Fitting an antibody to a copper-transporting P-type ATPase

A phenylalanine on a loop stands out among the many acidic side chains at this site on a copper-transporting P-type ATPase. The binder is an antibody Fv.

Target sequence: MKKTYKIEVDCANCANLMEDAARKTPGVASATVNFMTQKMNVEFEEGQDPGQVMKAVLKACRKVEPDCEIEL

Starting design: VH: QVQLVQSGAEVKKPGASVKVSCKAFGYTFTSYYMHWVRQAPGQGLEWVGWIIPRFGVTNYAQKFQGRVTMTRDTSISTAYMELSRLRSDDTAVYYCARSLTLKGILDIWGQGTMVTVSS VL: DIQMTQSPSSVSASVGDRVTIACRASESISDRLNWYQQRPGKAPQLLIYAASNLQSGVPSRFSGSGSGTDFTLTINSLQPEDFATYYCQQKANMRLTFGGGTKLEIK

Predicted structure:
């Protein structure tokens, strides 16, 4: 299952760091963060609750950038 | 000198649209968010939304979703807010204000544009 | 959205007084709270950012404190030009929210 989320990122390297944080989160099969569109695309592992996984993704992103915001 | 200069006052009838402009001076327009904030007579400040001028990406307050459109022209360092299907309770002063990217700190404000919606 | 509650809604004070204005968030916002001053007929102006940092050009009689949910703005030795309305503001979930404002009237 794939979903797209709004995310605020203020540089290309910042987008890469958020993408990496999402990819390392349990329950995420794949993720991309596009700096120009301000979007995060997430593919979830089978049987995962997207809401719970995305709460974990946001937490992981905030360890890297405390001001990170994802519209859930 | 850093400043934001807005277009002049508007008088509109219910059902019409209004487009307010905000021209930036003295800084790199594409390095800051632009916000729109309104204030009805005798009332407090109400955030309408923001635009990222570099990319044209927008985010609107839920109340205005579907009625507001924020745009910009980077070649003339100008942001725009268009509000459609106006009603009398849209009567307000509309401010533009810039912020640092993720911080939401509104450090420079335009002078305001009075929009009056009356029958 | 996070709700911002300001108190009091208005206050009367004399020149030279110390005035404290409170702002409370419905959930923790860390130190991500800003204060603005709006004089009658004028655009708002930034006073304090990130709870306690004075914006350039703001007199030192203004100070901000707090973190989490409870924040205060303090004006030491109130001056006639401080007659204005004050707003707190936060950003969370990509959206901004202002408090309802506190009107400061000089006796």
């Amino acid at each position: 299952m794939k979903k797209t989320y709004k995310i605020e990122v203020d540089c290309a390297n910042c987008a890469n760091l958020m993408e990496d944080a999402a990819r390392k989160t349990p329950g995420v099969a794949s993720a991309t963060v596009n700096f120009m569109t301000q979007k995060m695309n997430v593919e979830f592992e089978e049987g995962q609750d997207p809401g719970q996984v995305m709460k974990a993704v946001l937490k992981a992103c905030r360890k890297v950038e405390p001001d990170c915001e994802i519209e859930l | 000198q850093v400043q934001l200069v807005q277009s002049g006052a508007e008088v509109k009838k219910p059902g019409a649209s209004v487009k307010v402009s905000c021209k930036a001076f003295g800084y790199t327009f594409t390095s800051y968010y632009m916000h729109w904030v309104r204030q009805a007579p005798g009332q407090g400040l109400e955030w309408v939304g923001w635009i990222i001028p570099r990319f044209g990406v927008t985010n609107y307050a839920q109340k205005f979703q579907g009625r507001v459109t924020m745009t910009r022209d980077t070649s003339i360092s100008t942001a725009y807010m268009e509000l459609s299907r106006l009603r009398s309770d849209d009567t307000a002063v509309y401010y533009c204000a810039r912020s640092l990217t993720l911080k939401g700190i509104l450090d420079i404000w335009g002078q305001g544009t009075m929009v009056t919606v009356s029958s | 959205d996070i709700q911002m509650t300001q108190s009091p809604s208005s206050v009367s004070a004399s020149v030279g007084d110390r005035v404290t204005i409170a702002c409370r968030a419905s959930e923790s916002i860390s130190d991500r709270l800003n204060w603005y001053q709006q004089r009658p007929g004028k655009a708002p102006q930034l006073l304090i950012y990130a709870a306690s940092n004075l914006q350039s050009g703001v007199p030192s009689r203004f100070s901000g404190s707090g973190s989490g949910t409870d924040f205060t703005l303090t004006i030491n030795s109130l001056q006639p030009e401080d007659f204005a309305t004050y707003y707190c503001q936060q950003k969370a979930n990509m959206r901004l929210t202002f408090g309802g404002g506190t009107k400061l009237e000089i006796k």

Binder residues carry H: or L: for the heavy or light chain, target residues have no prefix, and numbering is sequential along each chain. All structures and effects described here come from computation, not from experiment.

At the start, Phe35 and Met36 lie against H:Phe55, while Glu8 is surrounded by residues of both chains. Each variant is made from, and compared with, the best design so far, called the parent.

Say what H:F55W does to the interaction with the target. It is predicted to loosen the interaction. In the parent, this CDR-H2 phenylalanine rests on Phe35 and Met36. Tryptophan may be too bulky for that spot, though the variant cannot be placed reliably enough to tell.

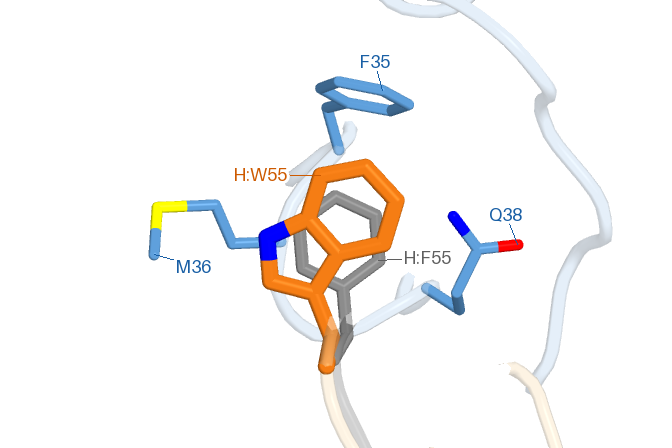
H:F55W is laid onto the parent's pose near Phe35, Met36 and Gln38, with the old side chain gray, the new one orange and target residues blue. The close-ups each come from a single predicted structure, whose polar contacts are dashed; some don't hold up in repeat predictions, and the text doesn't count them.

Would L:A92Y help or hurt the interaction? It is expected to hurt. The alanine in CDR-L3 only grazes Glu69, and the tyrosine variant has no dependable modelled arrangement. There may be little room for a ring here.

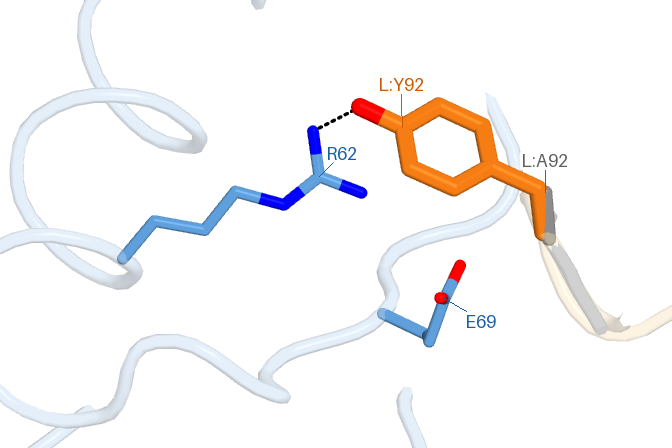
L:A92Y is shown with Arg62 and Glu69.

Might the variant with H:F55R and H:V57A be expected to bind more poorly? Yes, poorer binding is expected. The parent's two side chains cover Phe35, Met36, Thr37 and Gln38. Adding charge and trimming nonpolar surface could both spoil that cover, but the new contacts are uncertain and the effects cannot be separated.

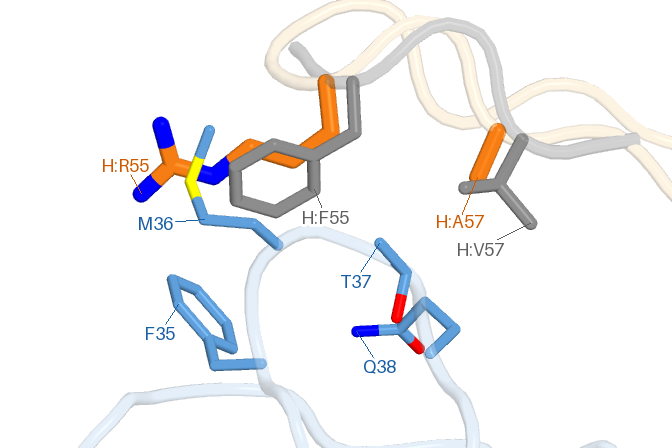
H:F55R and H:V57A appear with Phe35, Met36, Thr37 and Gln38.

Does H:Y33K reduce binding? No, it increases predicted binding. The CDR-H1 tyrosine donates a hydrogen bond to Glu8; lysine still lies along that glutamate and forms a salt bridge, which probably suits the acidic surface better. Elsewhere, L:Arg32 gains a salt bridge to Glu69 and H:Lys103 settles against Asp67, while H:Thr58 and H:Asn59 lose their hydrogen bonds to Lys6. This variant becomes the parent.

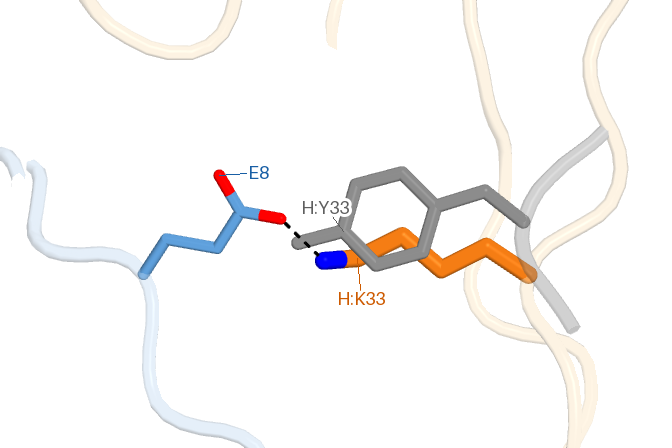
H:Y33K is shown beside Glu8.

Say what L:S30D does to the interaction. Nothing notable; the predicted interaction holds. Neither serine nor aspartate at this CDR-L1 position keeps a lasting contact with the target. The nearby bridge from L:Arg32 to Glu69 disappears at no evident cost, and the parent is kept.

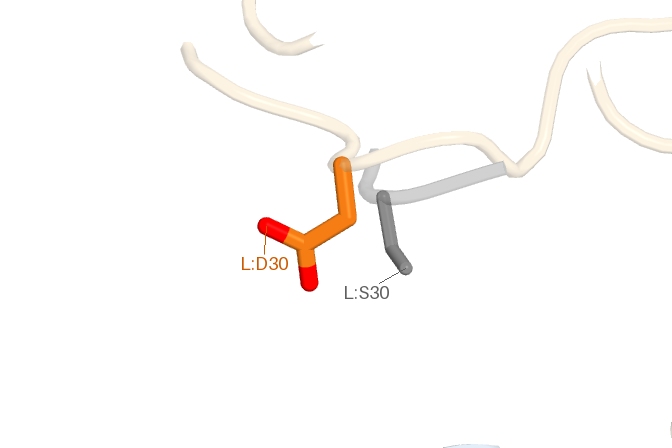
L:S30D is shown with no target residue near enough to draw.

Would H:L102Y with L:M94F help or hurt? The pair is predicted to hurt badly. H:Leu102, in CDR-H3, nestles among Glu8, Asp10, Glu65 and Asp67, while L:Met94, in CDR-L3, lies across Lys6, Ile7, Glu8, Ile70 and Glu71. Rigid rings may not fit such close surroundings, but no trustworthy complex emerges to show which is responsible.

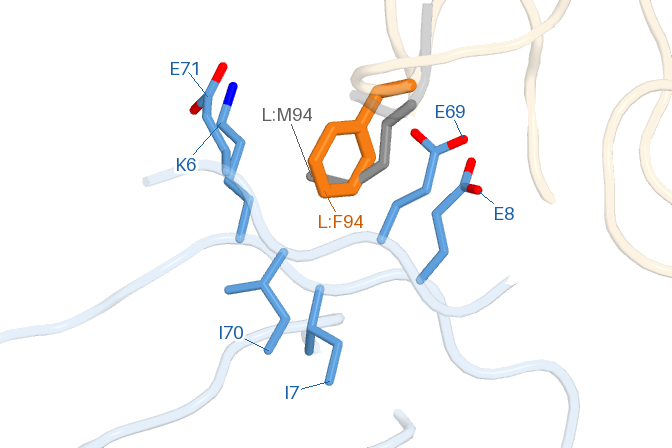
L:M94F appears among Lys6, Ile7, Glu8, Glu69, Ile70 and Glu71.

Might H:K33Y with L:N93R be expected to weaken binding? Yes, weaker binding is expected, and the variant's placement is uncertain. Restoring tyrosine gives up the lysine's salt bridge to Glu8, which could be explanation enough. L:Asn93 makes a backbone hydrogen bond with Glu69 in the parent, and what arginine alone would do there is unknown.

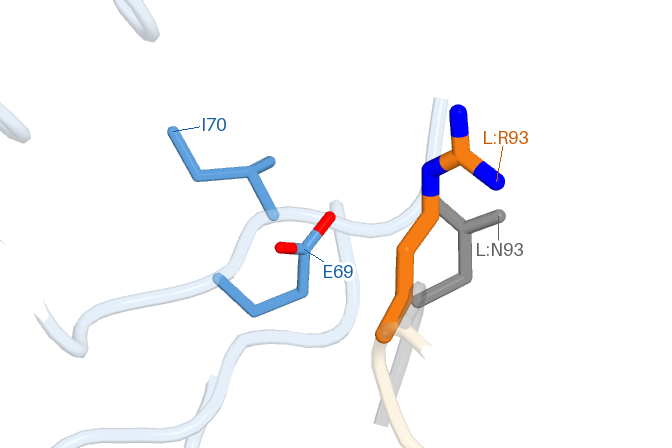
L:N93R is shown with Glu69 and Ile70.

Does H:F55Y reduce binding? Yes, it reduces computed binding. Tyrosine meets Phe35 and Met36 just as phenylalanine does, so the contacts do not explain the loss. One possibility is that the added hydroxyl sits poorly beside these nonpolar residues.

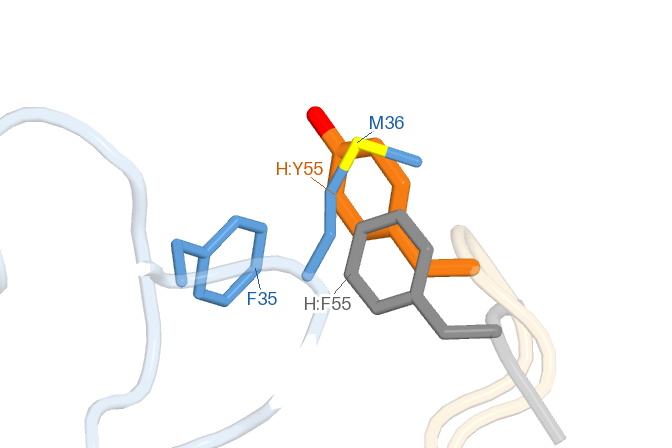
H:F55Y is shown with Phe35 and Met36.

Say what H:T101G does to the interaction. It tightens the modelled interaction. This CDR-H3 threonine hydrogen-bonds to Asp10 in the starting design but has no persistent contact in the parent. Glycine only brushes Glu8 and Asp10, so direct contact explains little; it may let the loop settle more comfortably around neighbouring H:Leu102. The mutation is carried forward.

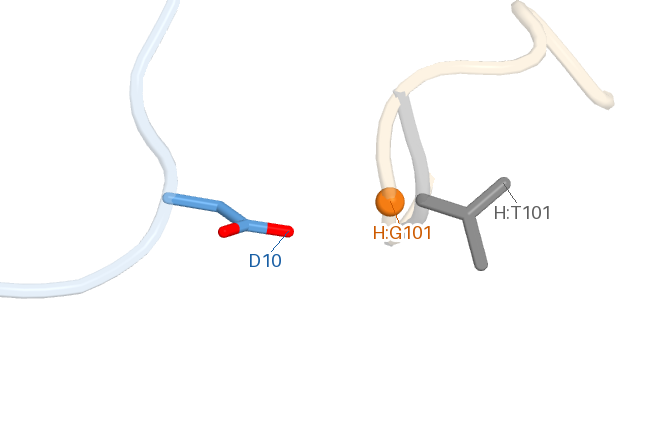
H:T101G is shown beside Asp10.

Would H:L102H with L:K91R help or hurt? A large loss of binding is predicted. Histidine puts a polar ring in the leucine's niche, and arginine replaces a CDR-L3 lysine that bridges to both Glu8 and Glu69. The positive charge is retained, so shape may matter at either position, but the variant's geometry is unresolved.

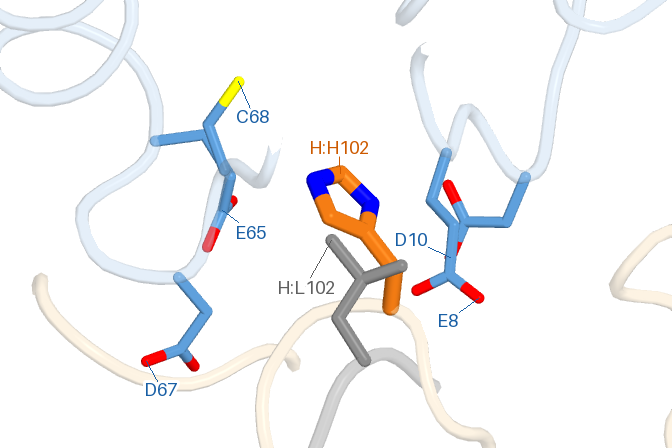
H:L102H appears among Glu8, Asp10, Glu65 and Asp67.

Might the variant with H:F55Y and H:G101K be expected to bind more poorly? Yes, that is the prediction. The lysine scarcely reaches Asp10 and forms no salt bridge, while the tyrosine meets Cys11 and Phe35, leaving Met36. H:Ile52 shifts from Gln38 to Asp10 and Phe35, H:Val57 loses Thr37, and H:Trp50 takes over packing against Glu8 from H:Lys33. Since H:F55Y is unfavourable alone, the lysine's share is unclear.

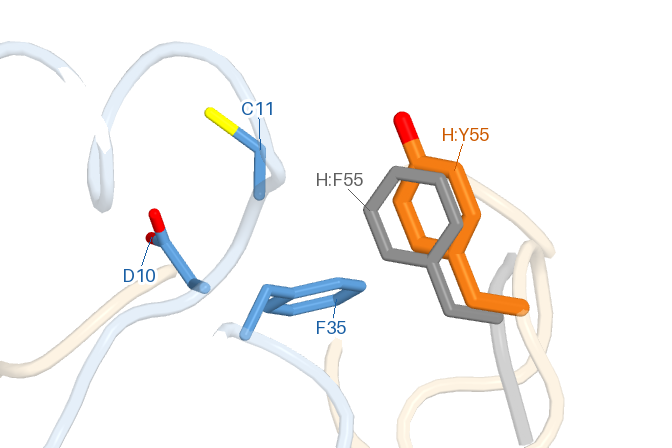
H:F55Y is shown with Asp10, Cys11 and Phe35, the parent laid onto the new pose.

Does H:F55G with H:L102V reduce binding? Yes, predicted binding falls sharply. Glycine removes the side chain that covers Phe35 and Met36, and valine shortens the reach into the acidic loops. Lost packing at both places is a plausible cause, although the variant finds no convincing position on the target.

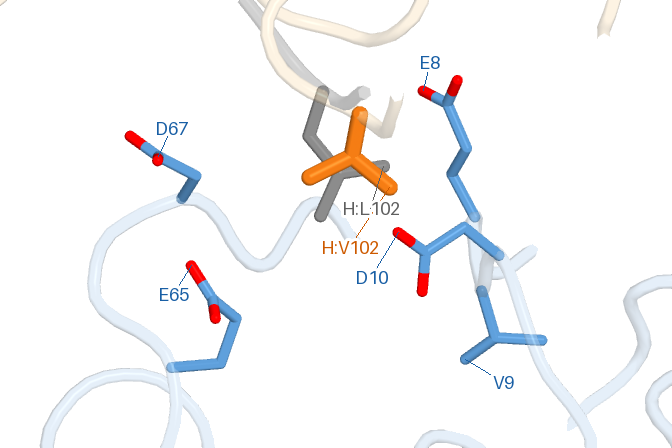
H:L102V appears among Glu8, Val9, Asp10, Glu65 and Asp67.

Say what H:F55T and L:N93Y do together. Nothing notable; the interaction is expected to hold. Threonine still touches Phe35 and Met36, and tyrosine keeps the backbone hydrogen bond with Glu69. H:Arg54 also comes against Phe35, and L:Arg32 is no longer close to the like-charged Arg62. A ring at H:55 thus seems dispensable in this pairing, though one mutation might offset the other. The parent stays.

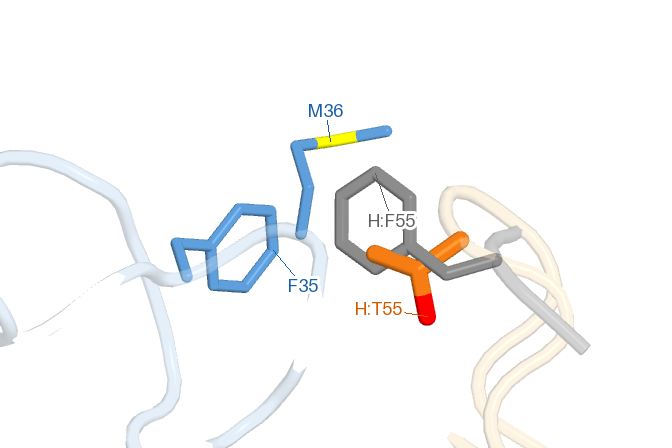
H:F55T is shown with Phe35 and Met36.

Would L:R32Y help or hurt? It is predicted to hurt. This CDR-L1 arginine forms salt bridges with Asp67 and Glu69, despite lying near Arg62. Tyrosine keeps contact with Asp67 and hydrogen-bonds to it, but cannot pair charges. That loss apparently outweighs relief from two like-charge encounters, the arginine's with Arg62 and that of L:Asp31 with Asp67.

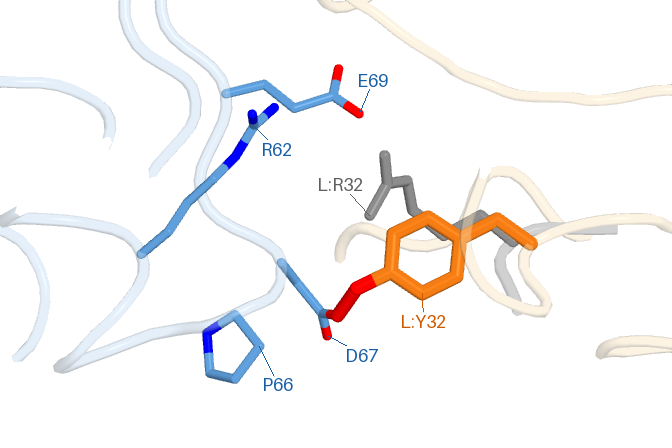
L:R32Y appears with Arg62, Pro66, Asp67 and Glu69.

Might the H:V57A variant be expected to bind more poorly? Yes, poorer binding is expected. Valine spans Thr37 and Gln38, whereas alanine reaches only Gln38. The branched side chain seems to supply useful packing, and a new contact between H:Trp50 and Glu8 does not make up for it.

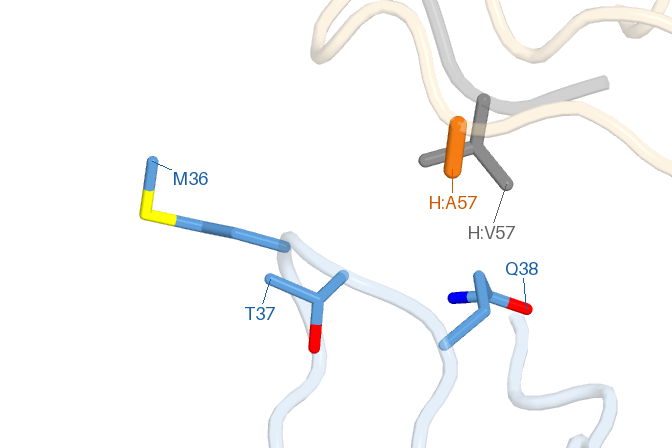
H:V57A is shown with Met36, Thr37 and Gln38.

Does H:N59W with L:M94L reduce binding? No, the pair increases predicted binding. The CDR-H2 asparagine hardly meets Lys6, while tryptophan lays a broad ring against Lys6 and Glu71, probably using their hydrocarbon stems. Leucine gives up Ile7 and Ile70 but keeps Lys6, Glu8, Glu69 and Glu71, along with the backbone hydrogen bond to Glu69. H:Lys33 also gains a salt bridge to Asp10. Neither mutation can take the credit alone, and both enter the parent.

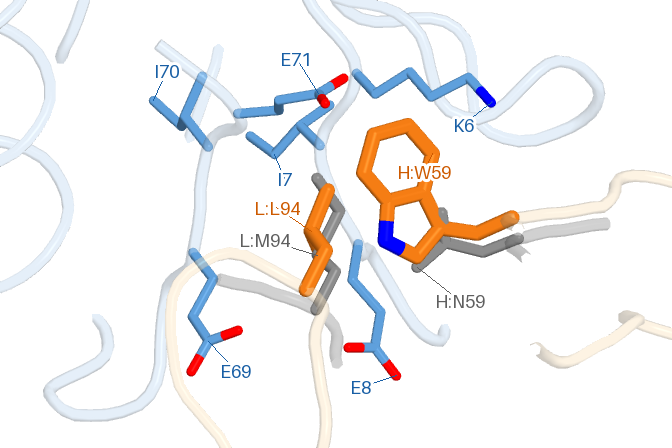
L:M94L and H:N59W appear with Lys6, Glu8, Glu69 and Glu71.

Say what H:G101A and L:K91F do to the interaction. They are predicted to loosen it greatly, leaving no reliable structure. Phenylalanine cannot replace the lysine's salt bridges to Glu8 and Glu69, which is a likely cost. Alanine may also crowd or stiffen CDR-H3 near Glu8 and Asp10, so the cause may be shared.

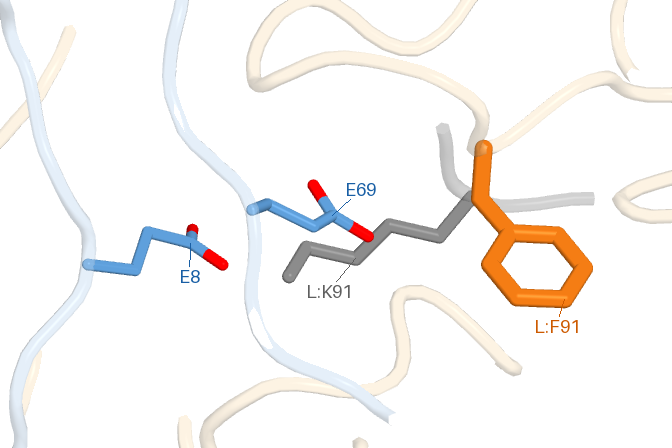
L:K91F is shown with Glu8 and Glu69.

Would H:K33R help or hurt? It is expected to hurt. Arginine retains both the packing and the salt bridge at Glu8 but loses the bridge to Asp10. Charge alone appears insufficient, and lysine's compact tip may be better placed to serve both carboxylates.

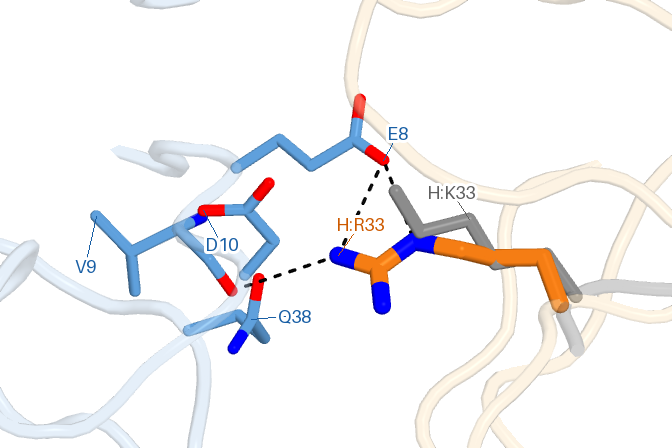
H:K33R appears with Glu8, Val9, Asp10 and Gln38.

The best design overall carries H:Y33K, H:N59W, H:T101G and L:M94L. It is predicted to bind far better than the starting design, and its interface is modelled with confidence.

Final design: VH: QVQLVQSGAEVKKPGASVKVSCKAFGYTFTSYKMHWVRQAPGQGLEWVGWIIPRFGVTWYAQKFQGRVTMTRDTSISTAYMELSRLRSDDTAVYYCARSLGLKGILDIWGQGTMVTVSS VL: DIQMTQSPSSVSASVGDRVTIACRASESISDRLNWYQQRPGKAPQLLIYAASNLQSGVPSRFSGSGSGTDFTLTINSLQPEDFATYYCQQKANLRLTFGGGTKLEIK

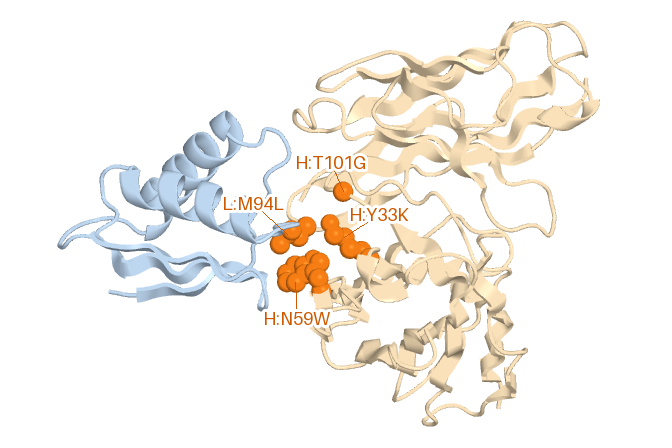
The whole final complex has the target in pale blue, the binder in pale orange and the side chains that differ from the start as orange spheres.

Against this target, the predictions favor well-placed positive charges: H:Lys33 for Glu8 and Asp10, L:Lys91 for Glu8 and Glu69, and L:Arg32 for Asp67 and Glu69. H:Lys103 also pairs with Asp67, though no variant tests it. Around these charges, they favor fitted nonpolar side chains: H:Leu102 among the acidic loops, H:Phe55 on Phe35 and Met36, H:Val57 on Thr37 and Gln38, and H:Trp59 together with L:Leu94 over Lys6 and Glu71. Glycine is preferred at H:101, and threonine is tolerated at H:55 when accompanied by L:Tyr93.

The predictions argue against larger rings at H:55, tyrosine at L:92, trimming H:Val57, and trading salt bridges for aromatic side chains. Even arginine is a poorer choice than lysine at H:33. H:Leu102 and L:Lys91 call for the most caution, since every variant that alters either is predicted to bind far worse, although always in company with a second mutation.